Design review of a nanobody against a RelE/ParE family toxin

The target was a RelE/ParE family toxin from a type II toxin-antitoxin system of the Patescibacteria group, possibly one domain of a larger protein.

Target sequence: MVYKFVLTKQAATDLRSLEKETVKRILKKLIWFEKQSEPLHYAKRLREPAAGDVRFRIGDYRAIALINHKQKRIEIVQIGHRREIYL

Starting nanobody: QVKLEESGGGLVQAGGSLRLSCAASGRTFYILIMGWFRQTPGKERELVAAIFLLLDDTHYADSVKGRFTISRDNAKSTVYLQMNSLKPEDTAVYYCAAGLLSSSDLYWGPGTQVTVSS

The predicted pose of the binder on its target:
């Protein structure tokens, strides 16, 4: 079953605050997750209170996502450095 | 729902110029890539130019390098294709396309005809 990854406007705003090489690395990794047969295998479920359903680890960065099972979408809602995204 | 609307096509003599515009509206998610494809009768659509909106990286087909320039409006989800030194072989329907993160989820405009007469 194939999930499609999308970025919210907030996630894009988060990326604009980062160095361009870091943005390229994050986007490349998100595309890599999307191409896997089970992308959610690479995600950790989040416990309440949380900004989303799961998180993906990309080096020192985290991508927070909501899962839309009906539309088969993984919606990236927030991206940030591991020290800053939960503080 | 992303809606794309092209404008600026038409008839022009060889050596002339045209500027295509593509405006995106009605979107819910961030558009990562916008670009232009073209199609001639009997052939598949081919990429002409693309721009990555977060990175401002541009890419061009070899056949248009140095003649065509893709650009965007800072305040809008609008991209432009400046086409200079047009040749009869540039005659095609030009389609605006927009992509989210997934490269398989392209949204397409209805297309605009560009005709370059000799």
């Amino acid at each position: 079953m194939v999930y499609k990854f999308v970025l919210t406007k907030q996630a894009a705003t988060d990326l604009r605050s980062l160095e361009k090489e870091t943005v390229k690395r994050i986007l490349k990794k998100l595309i890599w997750f999307e191409k896997q047969s089970e992308p959610l295998h690479y995600a950790k479920r989040l416990r309440e209170p949380a900004a989303g359903d799961v998180r993906f680890r990309i080096g020192d960065y985290r991508a927070i996502a909501l899962i839309n099972h009906k539309q088969k979408r993984i919606e990236i809602v927030q991206i940030g450095h591991r020290r800053e995204i939960y503080l | 729902q992303v809606k794309l609307e092209e404008s600026g096509g038409g008839l022009v003599q060889a050596g002339g110029s045209l500027r295509l515009s593509c405006a995106a509206s009605g979107r819910t998610f961030y558009i990562l890539i916008m670009g232009w494809f073209r199609q001639t009768p009997g052939k598949e659509r081919e990429l002409v130019a693309a721009i990555f909106l977060l990175l401002d990286d541009t890419h061009y087909a070899d056949s248009v390098k140095g003649r065509f320039t893709i650009s965007r409006d800072n305040a809008k989800s609008t991209v432009y294709l400046q086409m200079n030194s047009l040749k009869p072989e540039d005659t095609a329907v030009y389609y605006c396309a927009a992509g989210l993160l997934s490269s398989s989820d392209l949204y397409w405009g209805p297309g605009t005809q560009v005709t370059v007469s000799s």

The site covered the target's strand residues Lys4 to Leu7, Arg73 and Glu75, loop residue Thr8, and helical residues from Ala12 to Glu34. The nanobody met it with CDR1 (around position 30), CDR2 (around 55) and CDR3 (around 100), numbered sequentially rather than by an antibody scheme. Every structure and outcome here was computed, and none was measured in an assay. Changes always refer to the binder, and each design was built on and compared with the best design so far.

The predicted outcome of Leu53Ser/Asp57Glu, in CDR2, was a gain in binding. Neither residue at 53 held a steady contact, and the longer Glu57 kept the salt bridge to target Lys24. Binder Asp56 newly met target Lys20, and binder Leu101 reached target Leu7. A better fit along the basic helix was plausible, though neither change could be credited alone. Both were carried forward.

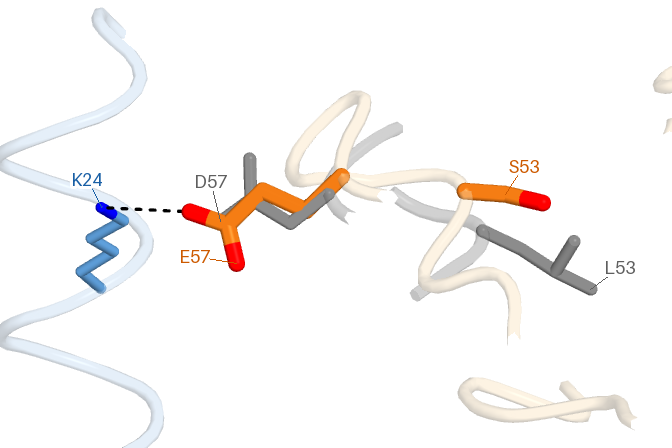
Asp57Glu and Leu53Ser with target Lys24, showing old side chains in gray, new ones in orange and target residues in blue. Throughout, dashed lines are the polar contacts of just the one model drawn; the description keeps to bonds found in a majority of the models.

Phe29Ser/Leu101Ile seemed, in the model, to diminish affinity greatly. Phe29 in CDR1 had lain against target Val6, Leu7, Thr8, Arg73 and Glu75, and Leu101 in CDR3 against target Phe5, Leu7, Leu30 and Ile31. The variant could not be placed reliably and was dropped. Losing the ring or branching the side chain closer to the backbone at 101 could have spoiled the fit.

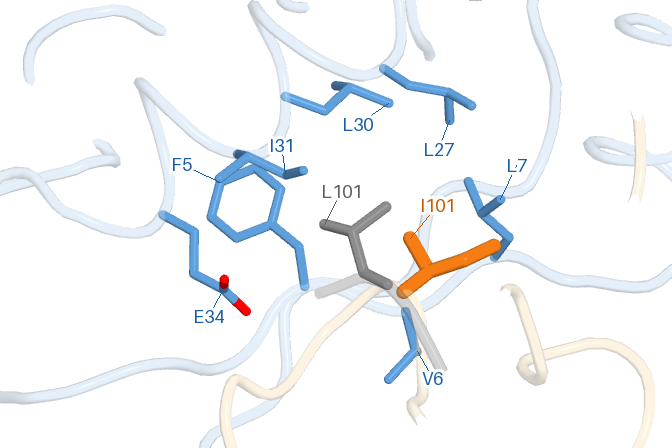
Leu101Ile, laid onto the earlier pose, with target Phe5, Leu7, Leu30 and Ile31.

For Leu55Met/Ser102Thr, the prediction was essentially unchanged binding. Met55 exchanged leucine's contact with target Val23 for Leu27 and stayed against Lys24. In CDR3, Ser102 had rested on target Ile31, whereas Thr102 only grazed Glu34. These conservative swaps apparently traded similar contacts, and neither was kept.

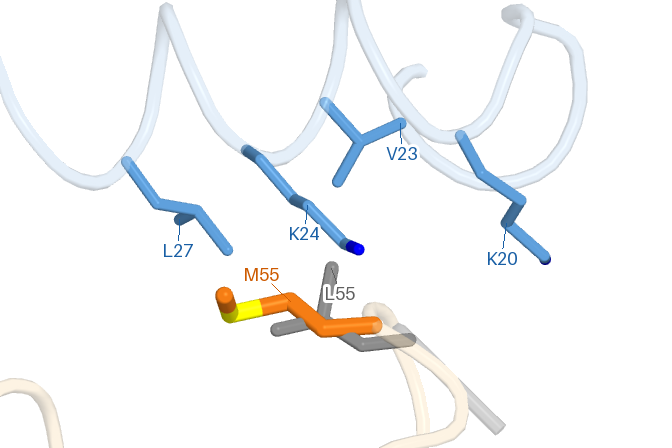
Leu55Met with target Lys20, Val23, Lys24 and Leu27.

In the Ser103Pro variant, predicted recognition of the target was better. Ser103 in CDR3 had no steady contact, and proline only brushed target Ile31. Binder Leu101 lost target Leu7, and binder Asp105 came near the like-charged target Glu34, so the contacts hardly explained the gain. Proline may have steadied the loop in a suitable shape. This became the best design so far.

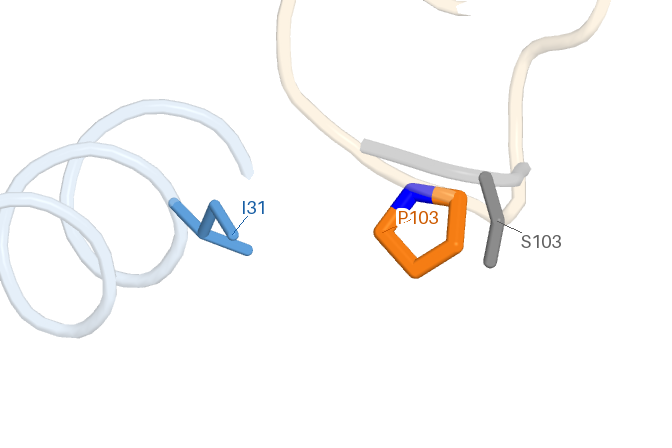
Ser103Pro with target Ile31.

The computed outcome of Tyr30His/Leu55Arg was a large loss of binding. His30 in CDR1 kept tyrosine's backbone hydrogen bond to target Leu7 and its packing on Leu7 and Ala12, but lost the hydrogen bond to Arg16. Arg55 left leucine's place on target Val23, Lys24 and Leu27 for Lys20 and the backbone of Leu18. The pose shifted, and binder Glu57 lost its salt bridge to target Lys24. A positive charge probably suited this lysine-rich surface poorly, though histidine may have shared the blame. The pair was dropped.

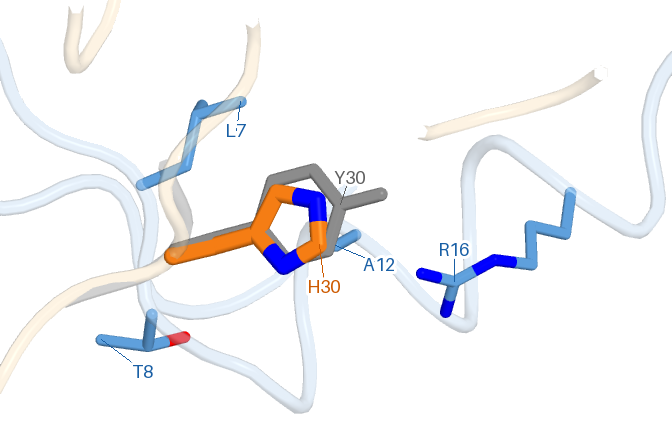
Tyr30His with target Leu7, Thr8, Ala12 and Arg16.

Arg27Gln/Leu55Ile seemed to enhance predicted affinity. Ile55 stayed on target Val23 and Lys24 but gave up Leu27. Neither residue at binder position 27, in CDR1, made steady contact, although the arginine had been near target Lys9 in the starting design. Less positive charge or a snugger shape at 55 may have helped, but the contacts did not settle it. Both changes were carried forward.

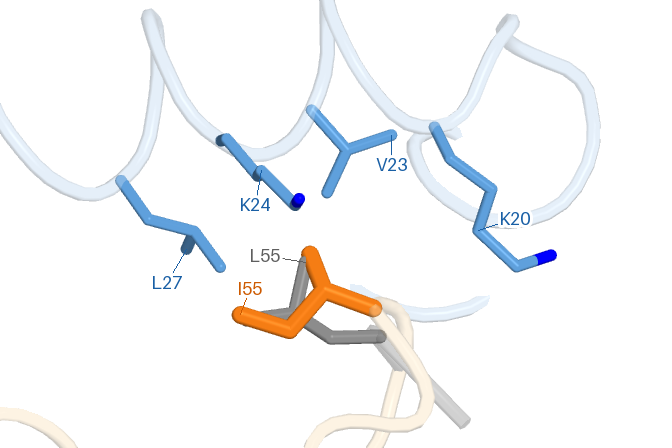
Leu55Ile with target Lys20, Val23, Lys24 and Leu27.

With Ile33Val/Leu100Thr, the prediction was reduced binding. Position 33 in CDR1 had no steady contact either way. Thr100 in CDR3 still met target Val6 and added a hydrogen bond to the backbone of Phe5, but binder Phe29 lost target Leu7, Thr8 and Glu75. The new bond apparently did not make up for the looser ring, and the pair was set aside.

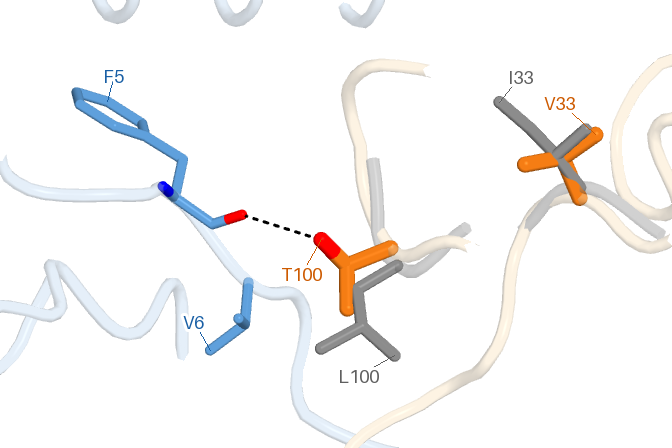
Leu100Thr and Ile33Val with target Phe5 and Val6.

In the Phe29His variant, modelled recognition was far poorer. Histidine touched only target Thr8 and Lys9, abandoning Val6, Leu7, Arg73 and Glu75. The binder shifted, and its Tyr30 lost the backbone hydrogen bond to target Leu7. This isolated change suggested that a smaller, polar ring could not anchor CDR1 as phenylalanine did, and Phe29 stayed.

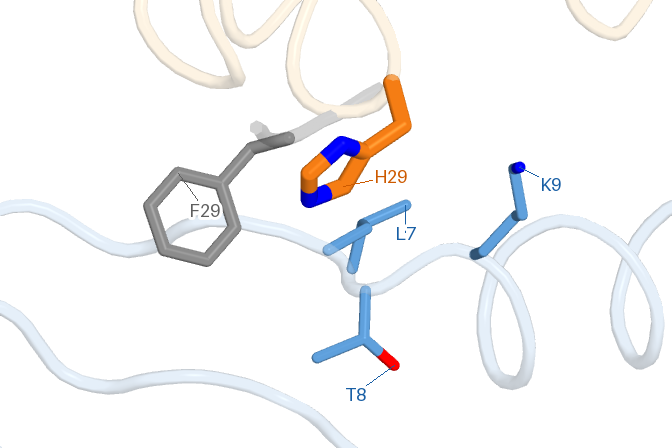
Phe29His, with the old binder laid onto the new pose, beside target Leu7, Thr8 and Lys9.

The predicted outcome of Tyr30Leu/Leu101Lys was a severe loss of binding. No dependable pose emerged, so the pair was discarded. Tyr30 had lain on target Leu7 and Ala12, and Leu101 on Phe5, Leu7, Leu30 and Ile31. Burying a charge in that hydrophobic patch would probably be costly, but the lost tyrosine could also have mattered.

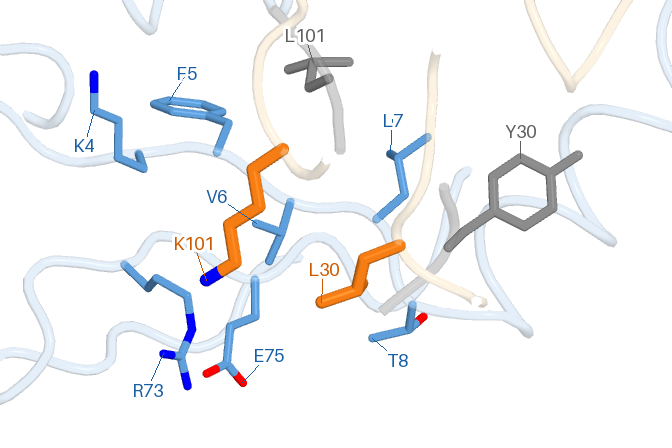
Leu101Lys and Tyr30Leu, laid onto the earlier pose, with target Phe5, Val6, Leu7 and Thr8.

Tyr30Ile/Leu54Trp appeared to cut computed affinity sharply. Ile30 kept the backbone bond and the packing on target Leu7 and Ala12, adding Lys9. In CDR2, Leu54 had fitted against target Ala12, Leu15 and Arg16, whereas tryptophan reached Arg16 and Val23. Binder Leu32 also moved from target Leu27 to Leu7. The indole may have been too bulky for leucine's seat, though its effect was not isolated. Neither change was kept.

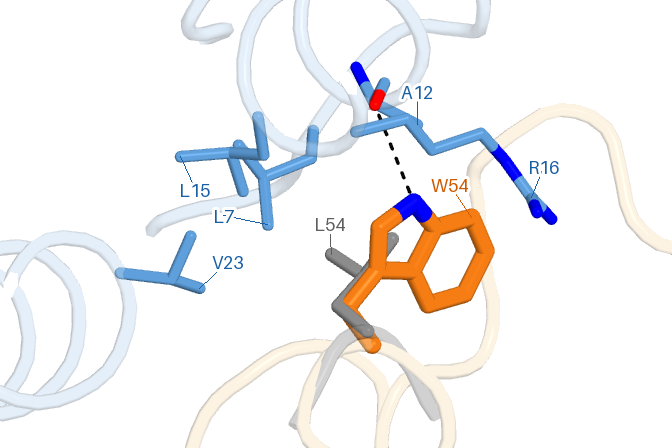
Leu54Trp with target Ala12, Leu15, Arg16 and Val23.

For Leu100Trp/Asp105Tyr, weaker binding was predicted. Trp100 extended from target Val6 to Lys4 and Arg73, and binder Ser102 gained a hydrogen bond to target Glu34. However, Tyr105 made no steady contact where aspartate had formed a salt bridge with target Lys4. The extra packing perhaps failed to repay that lost charge pair, and the design was not adopted.

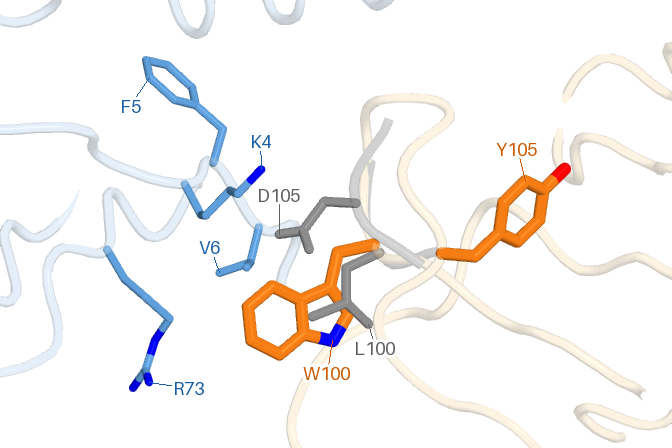
Leu100Trp and Asp105Tyr with target Lys4, Phe5, Val6 and Arg73.

In the Leu101Phe variant, predicted recognition was intact. Phenylalanine kept leucine's contacts with target Phe5, Leu7, Leu30 and Ile31 and reached Glu34, which also formed a hydrogen bond with binder Ser102. The patch seemed to accept a larger nonpolar side chain without rewarding it, so Leu101 stayed.

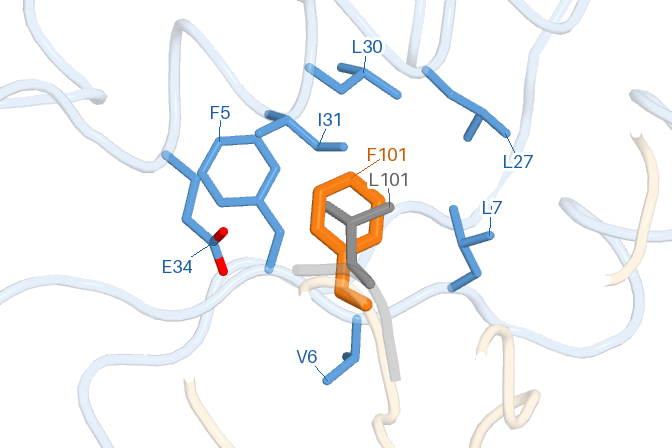
Leu101Phe with target Phe5, Leu7, Leu30, Ile31 and Glu34.

The modelled outcome of Phe29Pro/Tyr30His was a large loss of binding. Pro29 retained only target Val6 and Arg73, while His30 preserved tyrosine's contacts with Leu7 and Ala12. The missing phenyl ring was a likely cause, although His30 had also been part of an earlier loss. The pair was dropped.

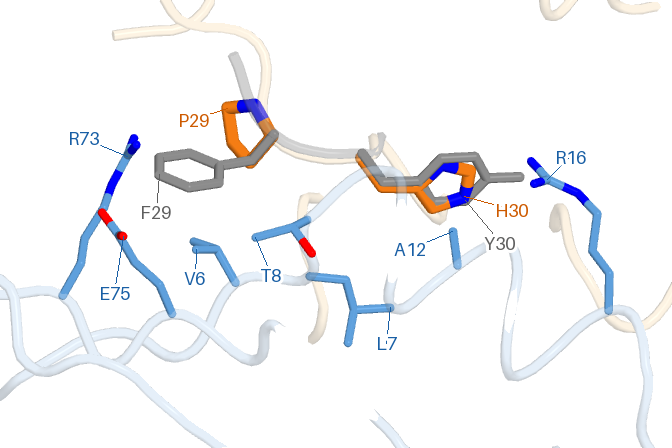
Phe29Pro and Tyr30His with target Val6, Leu7, Thr8, Ala12, Arg73 and Glu75.

Leu54Tyr/Leu101Tyr seemed to lower predicted affinity steeply. The model found no convincing arrangement, and both leucines were retained. Since phenylalanine had been tolerated at 101, the trouble may have been the added hydroxyl in that hydrophobic patch, or a ring crowding target Ala12 and Leu15 from position 54.

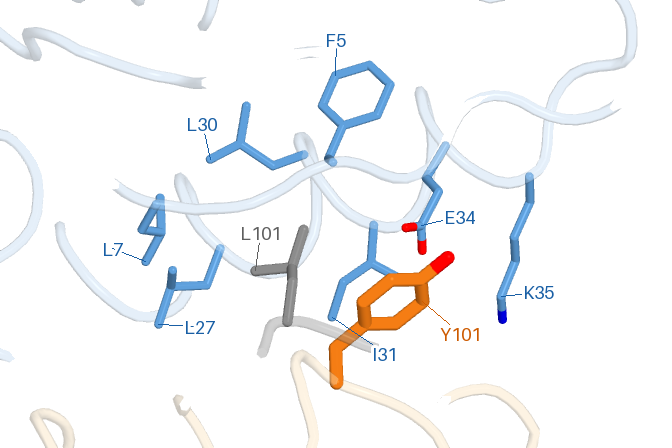
Leu101Tyr, laid onto the earlier pose, with target Phe5, Leu7, Leu30 and Ile31.

With Phe29Trp, the prediction was much weaker binding. This single change left no trustworthy pose and was not kept. Alongside the histidine result, it suggested that the surface spanning target Val6 to Thr8, Arg73 and Glu75 selected for phenylalanine's size and shape, and that being aromatic was not enough.

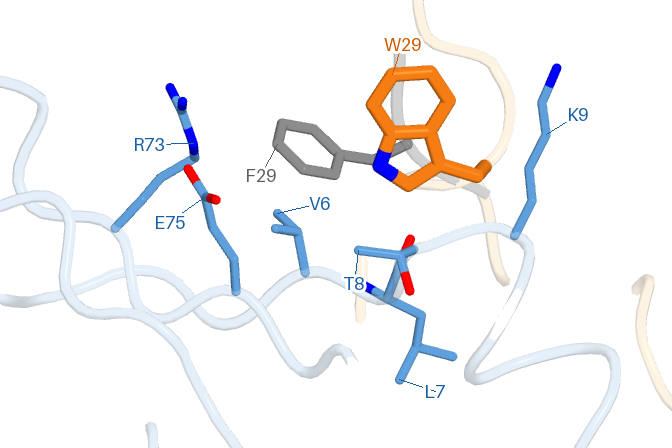
Phe29Trp, laid onto the earlier pose, with target Val6, Leu7, Thr8, Arg73 and Glu75.

In the Gly99Pro/Leu100Thr variant, computed recognition was far poorer. Position 99 in CDR3 had no steady contact before or after, Thr100 still touched target Val6, and binder Ile55 gained target Lys20, so the contacts did not explain the loss. Proline may have strained a backbone that relied on glycine, but Thr100 had also appeared in an earlier loss. Neither was kept.

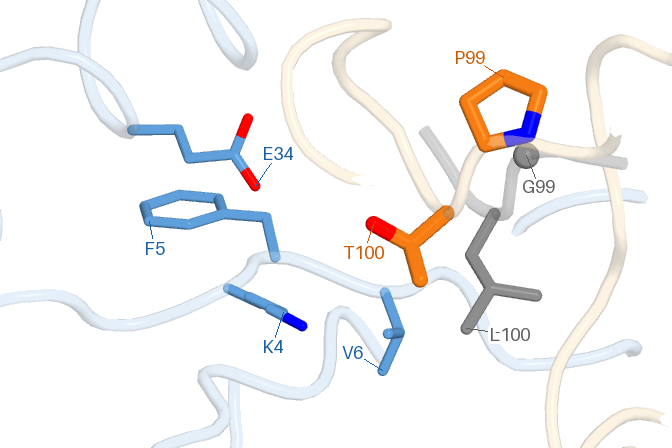
Leu100Thr and Gly99Pro with target Lys4, Phe5, Val6 and Glu34.

The best design overall carried Arg27Gln/Leu53Ser/Leu55Ile/Asp57Glu/Ser103Pro. It was predicted to bind far better than the start, with a confidently modelled interface.

Final nanobody: QVKLEESGGGLVQAGGSLRLSCAASGQTFYILIMGWFRQTPGKERELVAAIFSLIDETHYADSVKGRFTISRDNAKSTVYLQMNSLKPEDTAVYYCAAGLLSPSDLYWGPGTQVTVSS

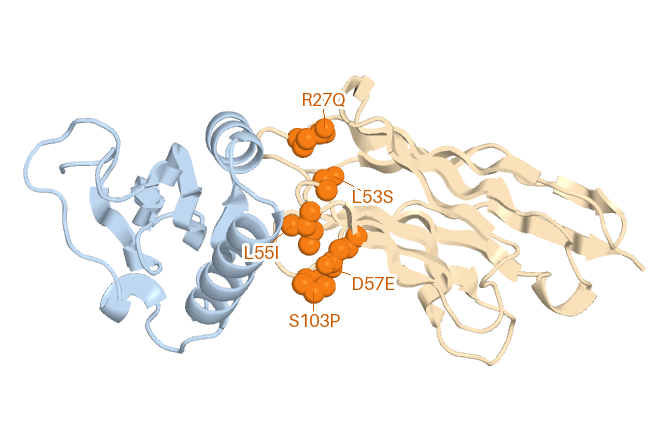
The final complex, with the target in pale blue, the binder in pale orange and side chains that differ from the start as orange spheres.

Overall, the predictions favored preserving the hydrophobic core and adjusting its edges. The clearest need was phenylalanine at binder position 29, where both histidine and tryptophan were very costly on their own. Beside it, Tyr30 bonded backbone to backbone with target Leu7. Position 101 suited leucine or phenylalanine against target Phe5, Leu7, Leu30 and Ile31. Aliphatic side chains completed the core, with binder Leu32 on target Leu27, Leu54 on Ala12 and Leu15, Ile55 on Val23, and Leu100 on Val6.

At the rim, the predictions favored acidic binder residues facing target lysines (Asp56 with Lys20, Glu57 with Lys24 and Asp105 with Lys4), along with proline at 103. They argued against replacing Phe29 and, on weaker evidence from paired changes, against replacing Tyr30, Gly99, Leu100 or Asp105, large rings at 54, positive charge at 55, and polar, charged or beta-branched side chains at 101.